Mutating a nanobody against a PAAR repeat-containing protein

A phenylalanine in a loop of the target, a PAAR repeat-containing protein from the Burkholderia cepacia complex, meets all three CDRs of the starting nanobody. None of these binders has been made or assayed, so every structure and outcome is a computed prediction.

Target, possibly one domain of the protein: MKRPICVGDATTHGGVVKTASSTFDLDGRKVALLHDVVSCPEHGDNPIMECGEGYSEGGRKWVVHRCRTRCGSQVIASSTGMKIA

Starting nanobody: QVQLQQSGGGLVQAGGSLRLSCAASGRTLDDRLVGWFRQAPGKEREFVGGILWSVGATTYADSVRGRFTISRDDAKATVYLQMNSLKPEDTAVYYCATQSSERLSNTPKGNWIWGQGTQVTVSS

In silico complex, binder last:
Amino acid sequence: MKRPICVGDATTHGGVVKTASSTFDLDGRKVALLHDVVSCPEHGDNPIMECGEGYSEGGRKWVVHRCRTRCGSQVIASSTGMKIA
Amino acid sequence: QVQLQQSGGGLVQAGGSLRLSCAASGRTLDDRLVGWFRQAPGKEREFVGGILWSVGATTYADSVRGRFTISRDDAKATVYLQMNSLKPEDTAVYYCATQSSERLSNTPKGNWIWGQGTQVTVSS
């Protein structure tokens, strides 16, 4: 499984993940689900439009490393607790 | 086939602590949620918290958040429930359980494989 994305993780457009709707914490930060919101300096707040495989909560799948947002950015996982492939 | 063996329950005074253990055998836990449930007499089994084994992400019921901590030991294939600041309301049979992480669930009606249960009794 690719690394999960949490609130506070960066985007490739210089934004950050603003919301995380899951009930799961990883290293003290909530894991994001499909359609959680990122900020973007160029495009404003917009949703994450891709998700990982296998994990869903309430019908929404977990967002993982390099999932794309509506504005074309990608979310970049920065978790220090993820050590397993 | 996963098999779960529980240990660590008992009697404790209010305000005390206990650690429960849940050791898995038979299959790896790599793509599984390992959860803790509890059932008090005359009540339905309720979700306490869980850990997604491969990533280490955790979740907790509101009634135990801040008091209970779930951790794992990869080498022993064991999940722990550390229970601190125990209250008489925490008295129950505690069950560990596991299911595929494909569809995360916090209800006992899911497709769970259950441990045998261990009694925790918290006296005033």

That phenylalanine is target F24, which shares a site built from loops with target Y55 and W62. Numbering is sequential along each chain, with no antibody scheme. Mutations are always in the nanobody, and each mutant is built on and compared with the incumbent, the best design so far.

What does S101A do in CDR3, where the serine rests against target Y55?

Result: It is expected to help, and becomes the incumbent. Alanine keeps the contact, and binder E102 gains a backbone hydrogen bond with target S56. A methyl group may suit the aromatic ring better than a hydroxyl does.

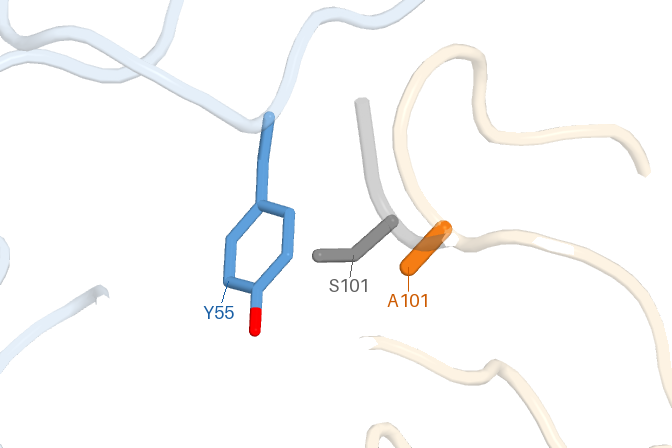
S101A beside target Y55, with the old side chain gray, the new one orange and target residues blue. Only one of the repeated predictions is pictured each time, with dashes for its possible hydrogen bonds; only those that persist from model to model count as bonds in the text.

How does L104G fare? This CDR3 leucine touches target F24, S56, E57 and W62, and its backbone hydrogen-bonds with that of S56.

Result: The mutation is predicted to be deleterious. Glycine only grazes target S56 and E57. The backbone bonds from binder 102 and 104 disappear, as does a salt bridge between binder R65 and target D25. Leucine probably both covers the aromatic rings and steadies the loop.

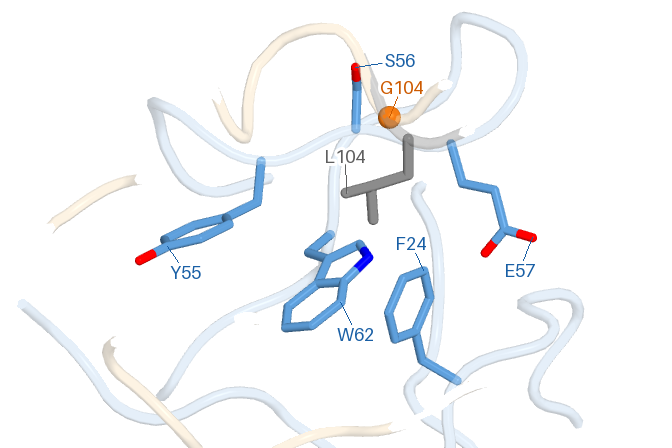
L104G with target F24, Y55, S56, E57 and W62.

What about D31T/T58Y/L104T? D31 in CDR1 skims target Y55, T58 in CDR2 pairs its backbone with target D25, and L104 reaches target F24 and W62.

Result: The trio is expected to hurt badly. Binder T31 makes no lasting contact, and Y58 keeps the backbone pairing. T104 hydrogen-bonds to the target S56 backbone but loses the leucine's packing, a plausible cause that this mutant cannot isolate.

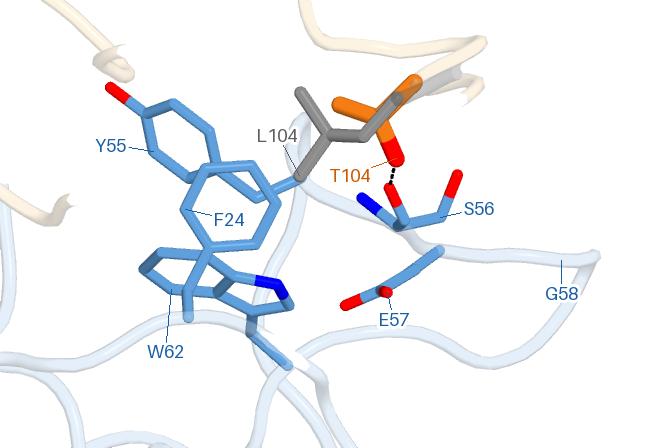
L104T with target F24, Y55, S56, E57, G58 and W62.

What happens with L52Y, at a CDR2 leucine lying against target F24, Y55 and W62?

Result: It is expected to reduce affinity. Tyrosine keeps target Y55 and W62 but trades F24 for M1, while binder A101 leaves Y55 and the salt bridge breaks. The rigid ring may fit poorly among the target's own rings.

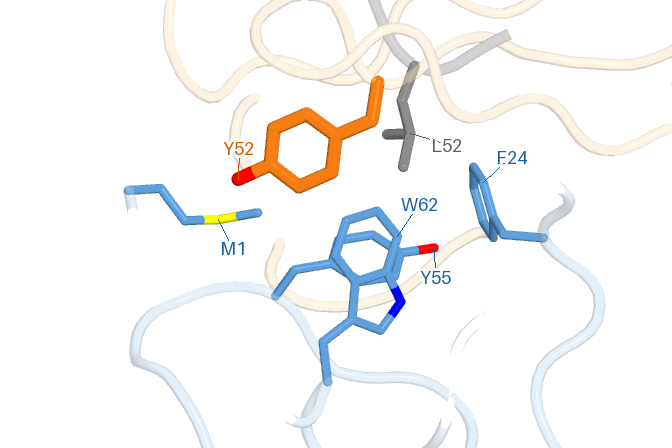
L52Y with target M1, F24, Y55 and W62.

And D31I/L52V, which replaces the aspartate skimming target Y55 and that same leucine?

Result: The pair is predicted to be strongly deleterious. The nanobody cannot be placed reliably, so neither new contacts nor individual blame can be assigned.

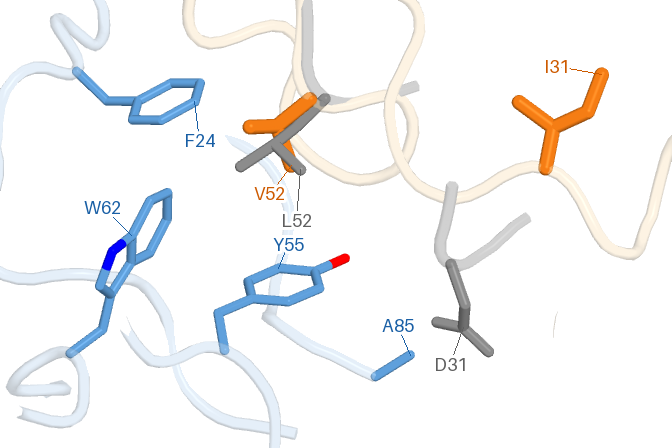
L52V and D31I laid onto the incumbent's pose, with target F24, Y55, W62 and A85.

What comes of E102G/N106F/T107D in CDR3? E102 hydrogen-bonds with target S56, while N106 and T107 have no regular partner.

Result: Together they are expected to enhance affinity, and this mutant takes over as incumbent. Binder G102 keeps the backbone pairing, D107 stays free, and F106 settles against target F24, although L52 leaves F24 and the salt bridge goes. The new aromatic contact may contribute, but no mutation here is tested alone.

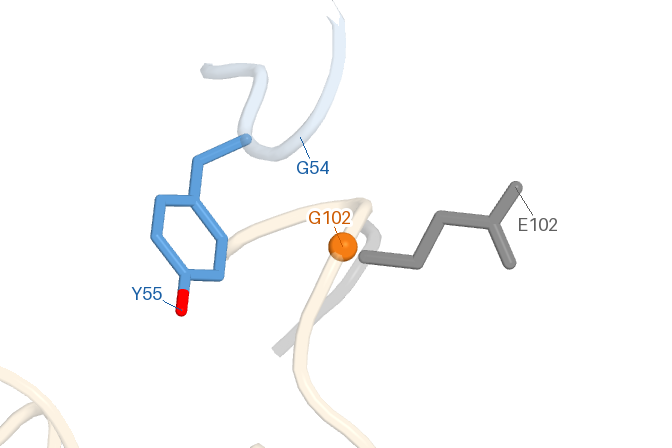
E102G with target G54 and Y55.

How does S54F/L104P compare? S54 in CDR2 hydrogen-bonds to target Y55, and L104 now touches Y55 alongside its earlier partners.

Result: The combination is expected to reduce affinity sharply. Binder F54 meets target M82 and gives up the hydrogen bond, while P104 reaches only target Y55 and S56. Proline has no amide hydrogen, which may explain the lost backbone pairing, though either mutation could be costly.

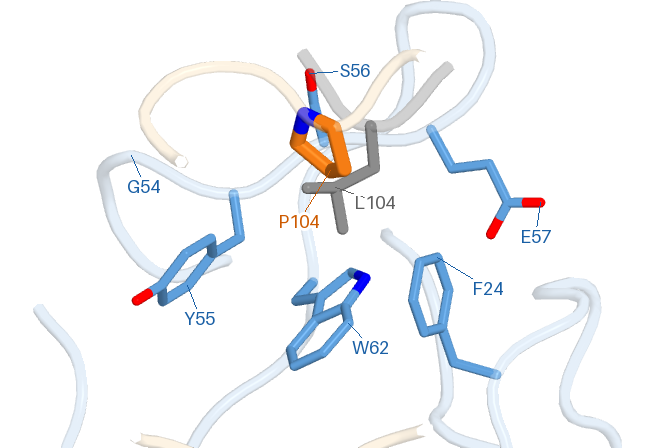
L104P with target F24, G54, Y55, S56, E57 and W62.

What is the effect of R103E/G110L, where the CDR3 arginine brushes target S56 and the glycine has no lasting contact?

Result: This mutant is predicted to be beneficial and is carried forward as incumbent. Binder E103 hydrogen-bonds to target S56 and the backbone of G58 and G59, and lies against E57. A carboxylate is well suited to accepting bonds from a loop's amides. L110 stays off the target, so glutamate is the likelier contributor, although the two are not separated.

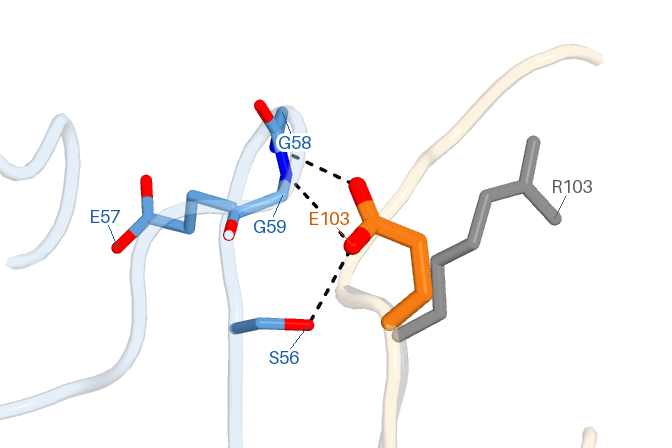
R103E with target S56, E57, G58 and G59.

What does T59S change? This CDR2 threonine touches target T23 and F24 and hydrogen-bonds to the T23 backbone.

Result: It is predicted to be neutral, and the incumbent stays. Serine loses the packing with target T23 but keeps the hydrogen bond and F24, and the salt bridge returns. The hydroxyl appears to matter more than the methyl.

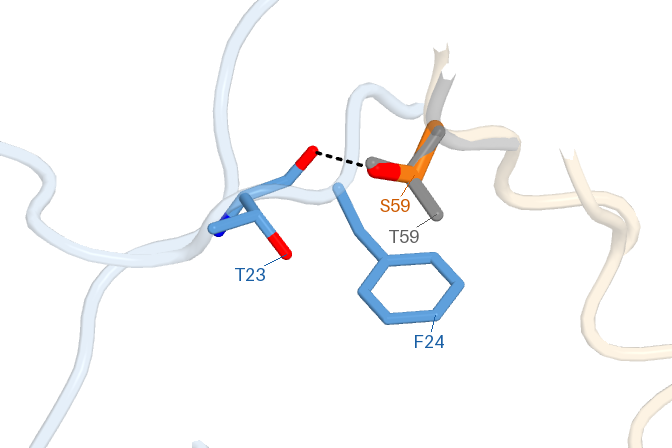
T59S with target T23 and F24.

What about L52A, with the leucine now resting on target Y55 and W62?

Result: The swap is expected to hurt. Alanine reaches only target Y55. Binder V55 and A57 pick up target W62, but apparently cannot make up for the missing bulk.

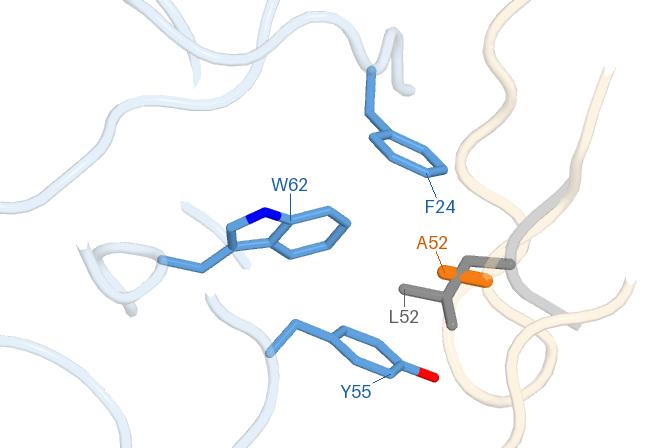
L52A with target F24, Y55 and W62.

How does L104V do, given that the leucine contacts target F24, Y55, E57 and W62 and pairs with the S56 backbone?

Result: Affinity is expected to fall steeply. Valine retains target F24, Y55 and the backbone bond but misses E57 and W62, suggesting that leucine's reach matters. The contacts do not explain why the penalty exceeds that of glycine in an earlier incumbent.

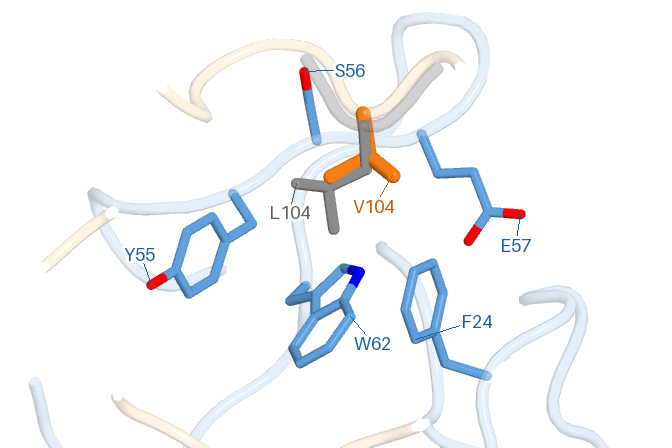
L104V with target F24, Y55, S56, E57 and W62.

What follows from D31P/G56L/E103P? Binder D31 skims target Y55, binder G56 grazes target L26, and binder E103 bonds to the target's S56 to G59 loop.

Result: The set is predicted to be highly deleterious. Binder L56 finds target I84, but neither proline holds a contact. Losing the glutamate's hydrogen bonds is a likely cost, mixed with any strain from the prolines.

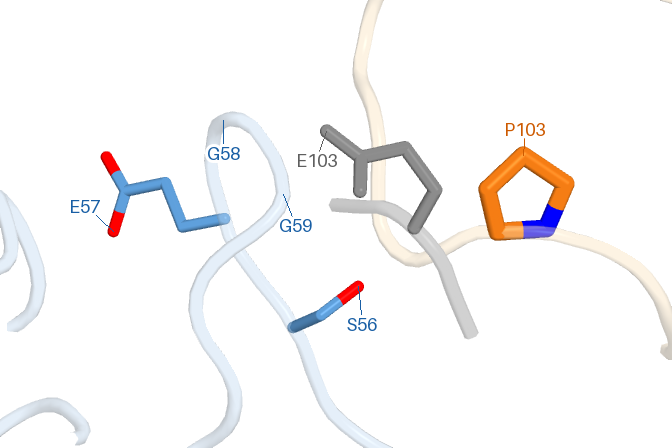
E103P with target S56, E57, G58 and G59.

And L33V/S54A/S105N? L33 in CDR1 touches target F24, S54 hydrogen-bonds to target Y55, and S105 has no regular partner.

Result: The three together are predicted to be neutral and are not kept. Binder V33 and N105 make no lasting contact, and A54 only brushes target Y55. Both lost interactions seem dispensable, unless the mutations offset each other.

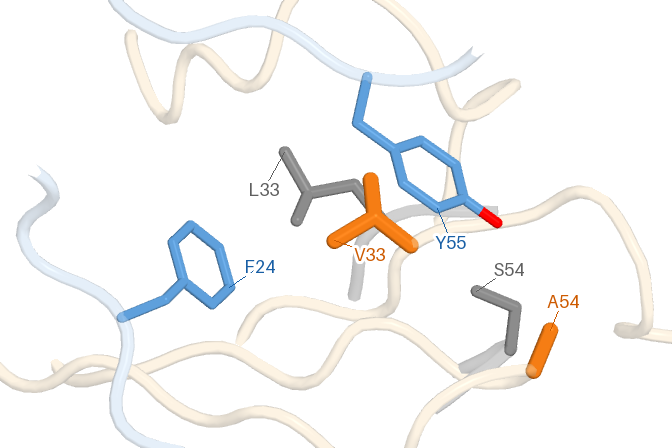
S54A and L33V with target F24 and Y55.

What does E103G do on its own, at the glutamate bonded to target S56, G58 and G59?

Result: It is expected to hurt severely. Glycine merely grazes target S56 and E57, and binder L104 shifts from E57 to S56. This single mutation shows that the predicted interface relies on the glutamate, probably through its hydrogen bonds.

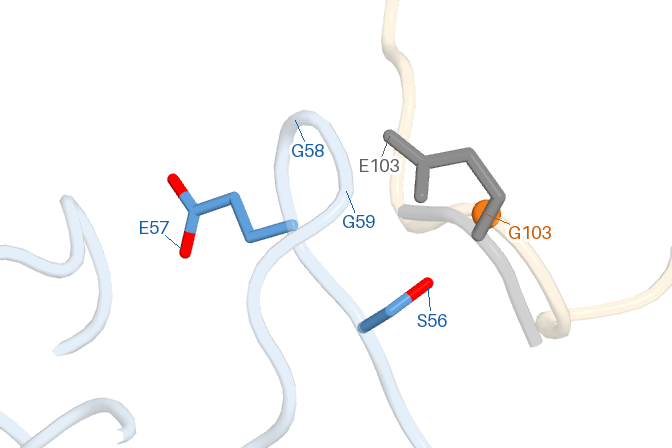
E103G with target S56, E57, G58 and G59.

How about T58I/G102S/L104D? Binder T58 pairs its backbone with target D25, G102 and L104 pair theirs with target S56, and L104 also covers the aromatic residues.

Result: This mutant is expected to reduce affinity greatly. The pose shifts, with binder I58 keeping its bond and S102 losing contact. D104 touches target Y55 and hydrogen-bonds to S56 but abandons F24 and W62. A charge probably suits this hydrophobic spot poorly, though the other mutations may share the blame.

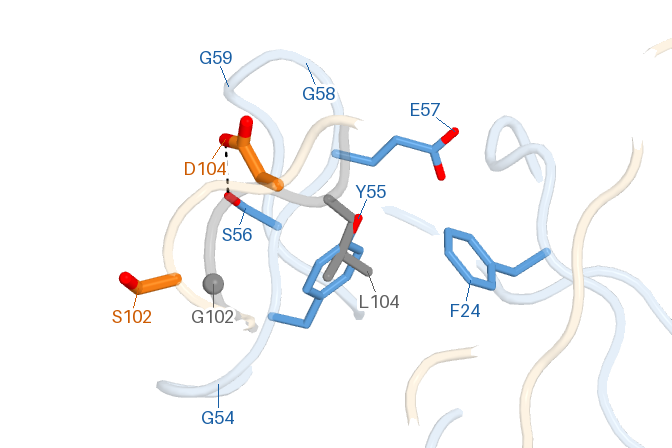
L104D and G102S with target F24, G54, Y55, S56, E57, G58 and G59.

What happens when S54Q replaces the serine that hydrogen-bonds to target Y55?

Result: The change is predicted to be neutral, leaving the incumbent in place. Glutamine makes only glancing contact with target M1, Y55, K83 and A85, again suggesting that the serine's bond adds little.

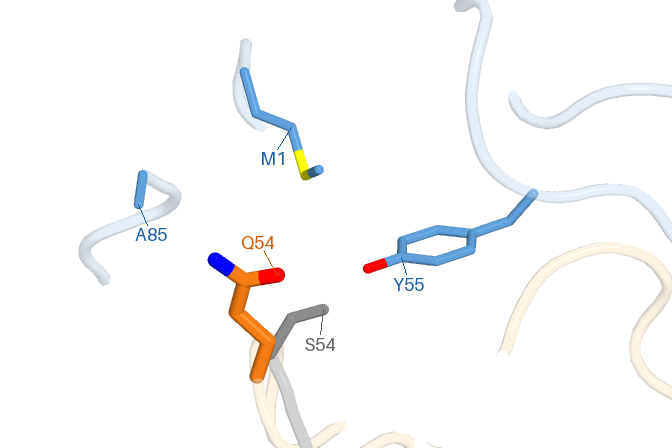
S54Q with target M1, Y55 and A85.

What about T59L/L104P, at the threonine bonded to target T23 and the leucine bonded to target S56?

Result: The pair is expected to hurt greatly, and no trustworthy pose emerges. Leucine lacks the hydroxyl and proline the amide hydrogen, so two attachment points may fail together.

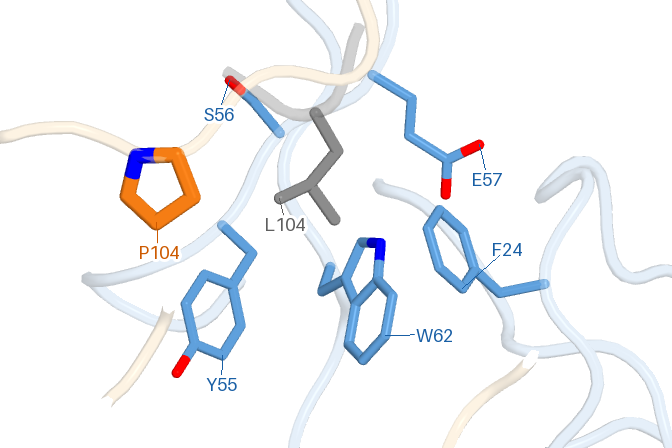
L104P laid onto the incumbent's pose, with target F24, Y55, S56, E57 and W62.

How does L52F fare in place of the leucine against target Y55 and W62?

Result: It is predicted to be strongly deleterious. Phenylalanine keeps both partners, but binder S54 loses its bond to target Y55 and binder A57 leaves target L26. The ring may displace CDR2, though the contacts do not explain so large a penalty.

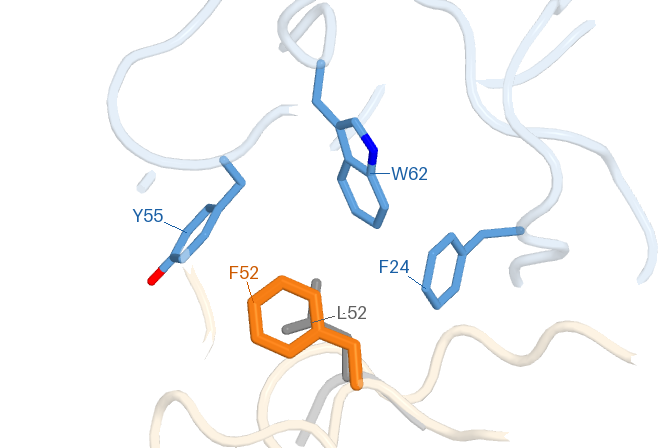
L52F with target F24, Y55 and W62.

And L52D/T59I, changing that leucine and the threonine bonded to the target T23 backbone?

Result: The two are expected to reduce affinity drastically, and the model finds no dependable placement. A charge among aromatic rings and a missing hydroxyl are both plausible causes.

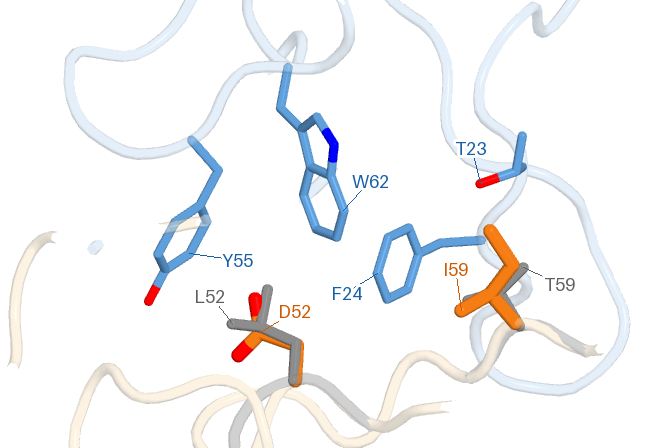
T59I and L52D laid onto the incumbent's pose, with target T23, F24, Y55 and W62.

The best design overall carries S101A/E102G/R103E/N106F/T107D/G110L. It is predicted to bind far better than the start, with a confidently modelled interface, although binder R65 lies near the like charge of target K30.

Final nanobody: QVQLQQSGGGLVQAGGSLRLSCAASGRTLDDRLVGWFRQAPGKEREFVGGILWSVGATTYADSVRGRFTISRDDAKATVYLQMNSLKPEDTAVYYCATQSAGELSFDPKLNWIWGQGTQVTVSS

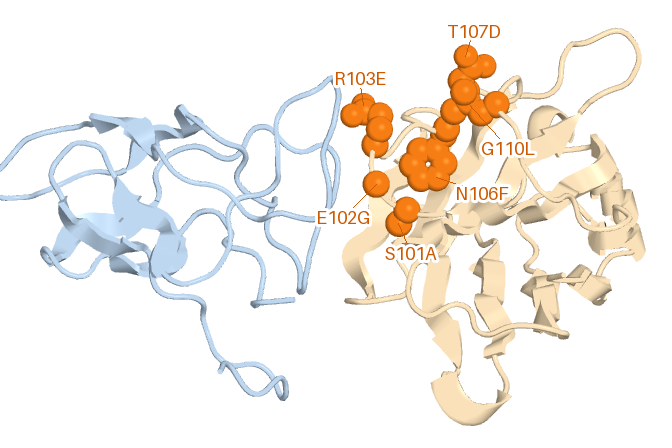
The final complex, with the target pale blue, the binder pale orange and side chains that differ from the start as orange spheres.

What does this target want from a binder? The predictions favor hydrophobic side chains of the right shape against target F24, Y55 and W62, flanked by hydrogen bonds to the loops. That means leucine at binder 52 and 104, alanine over serine at 101, and possibly phenylalanine at 106. They also favor glutamate at binder 103 for the target's S56 to G59 loop, and threonine or serine at binder 59 for the target T23 backbone. The favored design pairs the backbone of binder 58 with target D25, and of binder 102 and 104 with target S56.

Binder 54 appears to tolerate alanine or glutamine, and 33 may accept valine. The predictions argue against shrinking either key leucine, placing an aromatic ring at binder 52, or removing the side chain at 103. Proline at binder 103 or 104, aspartate at 52 or 104, and leucine or isoleucine at 59 also look best avoided, though these appear only in combination with other mutations.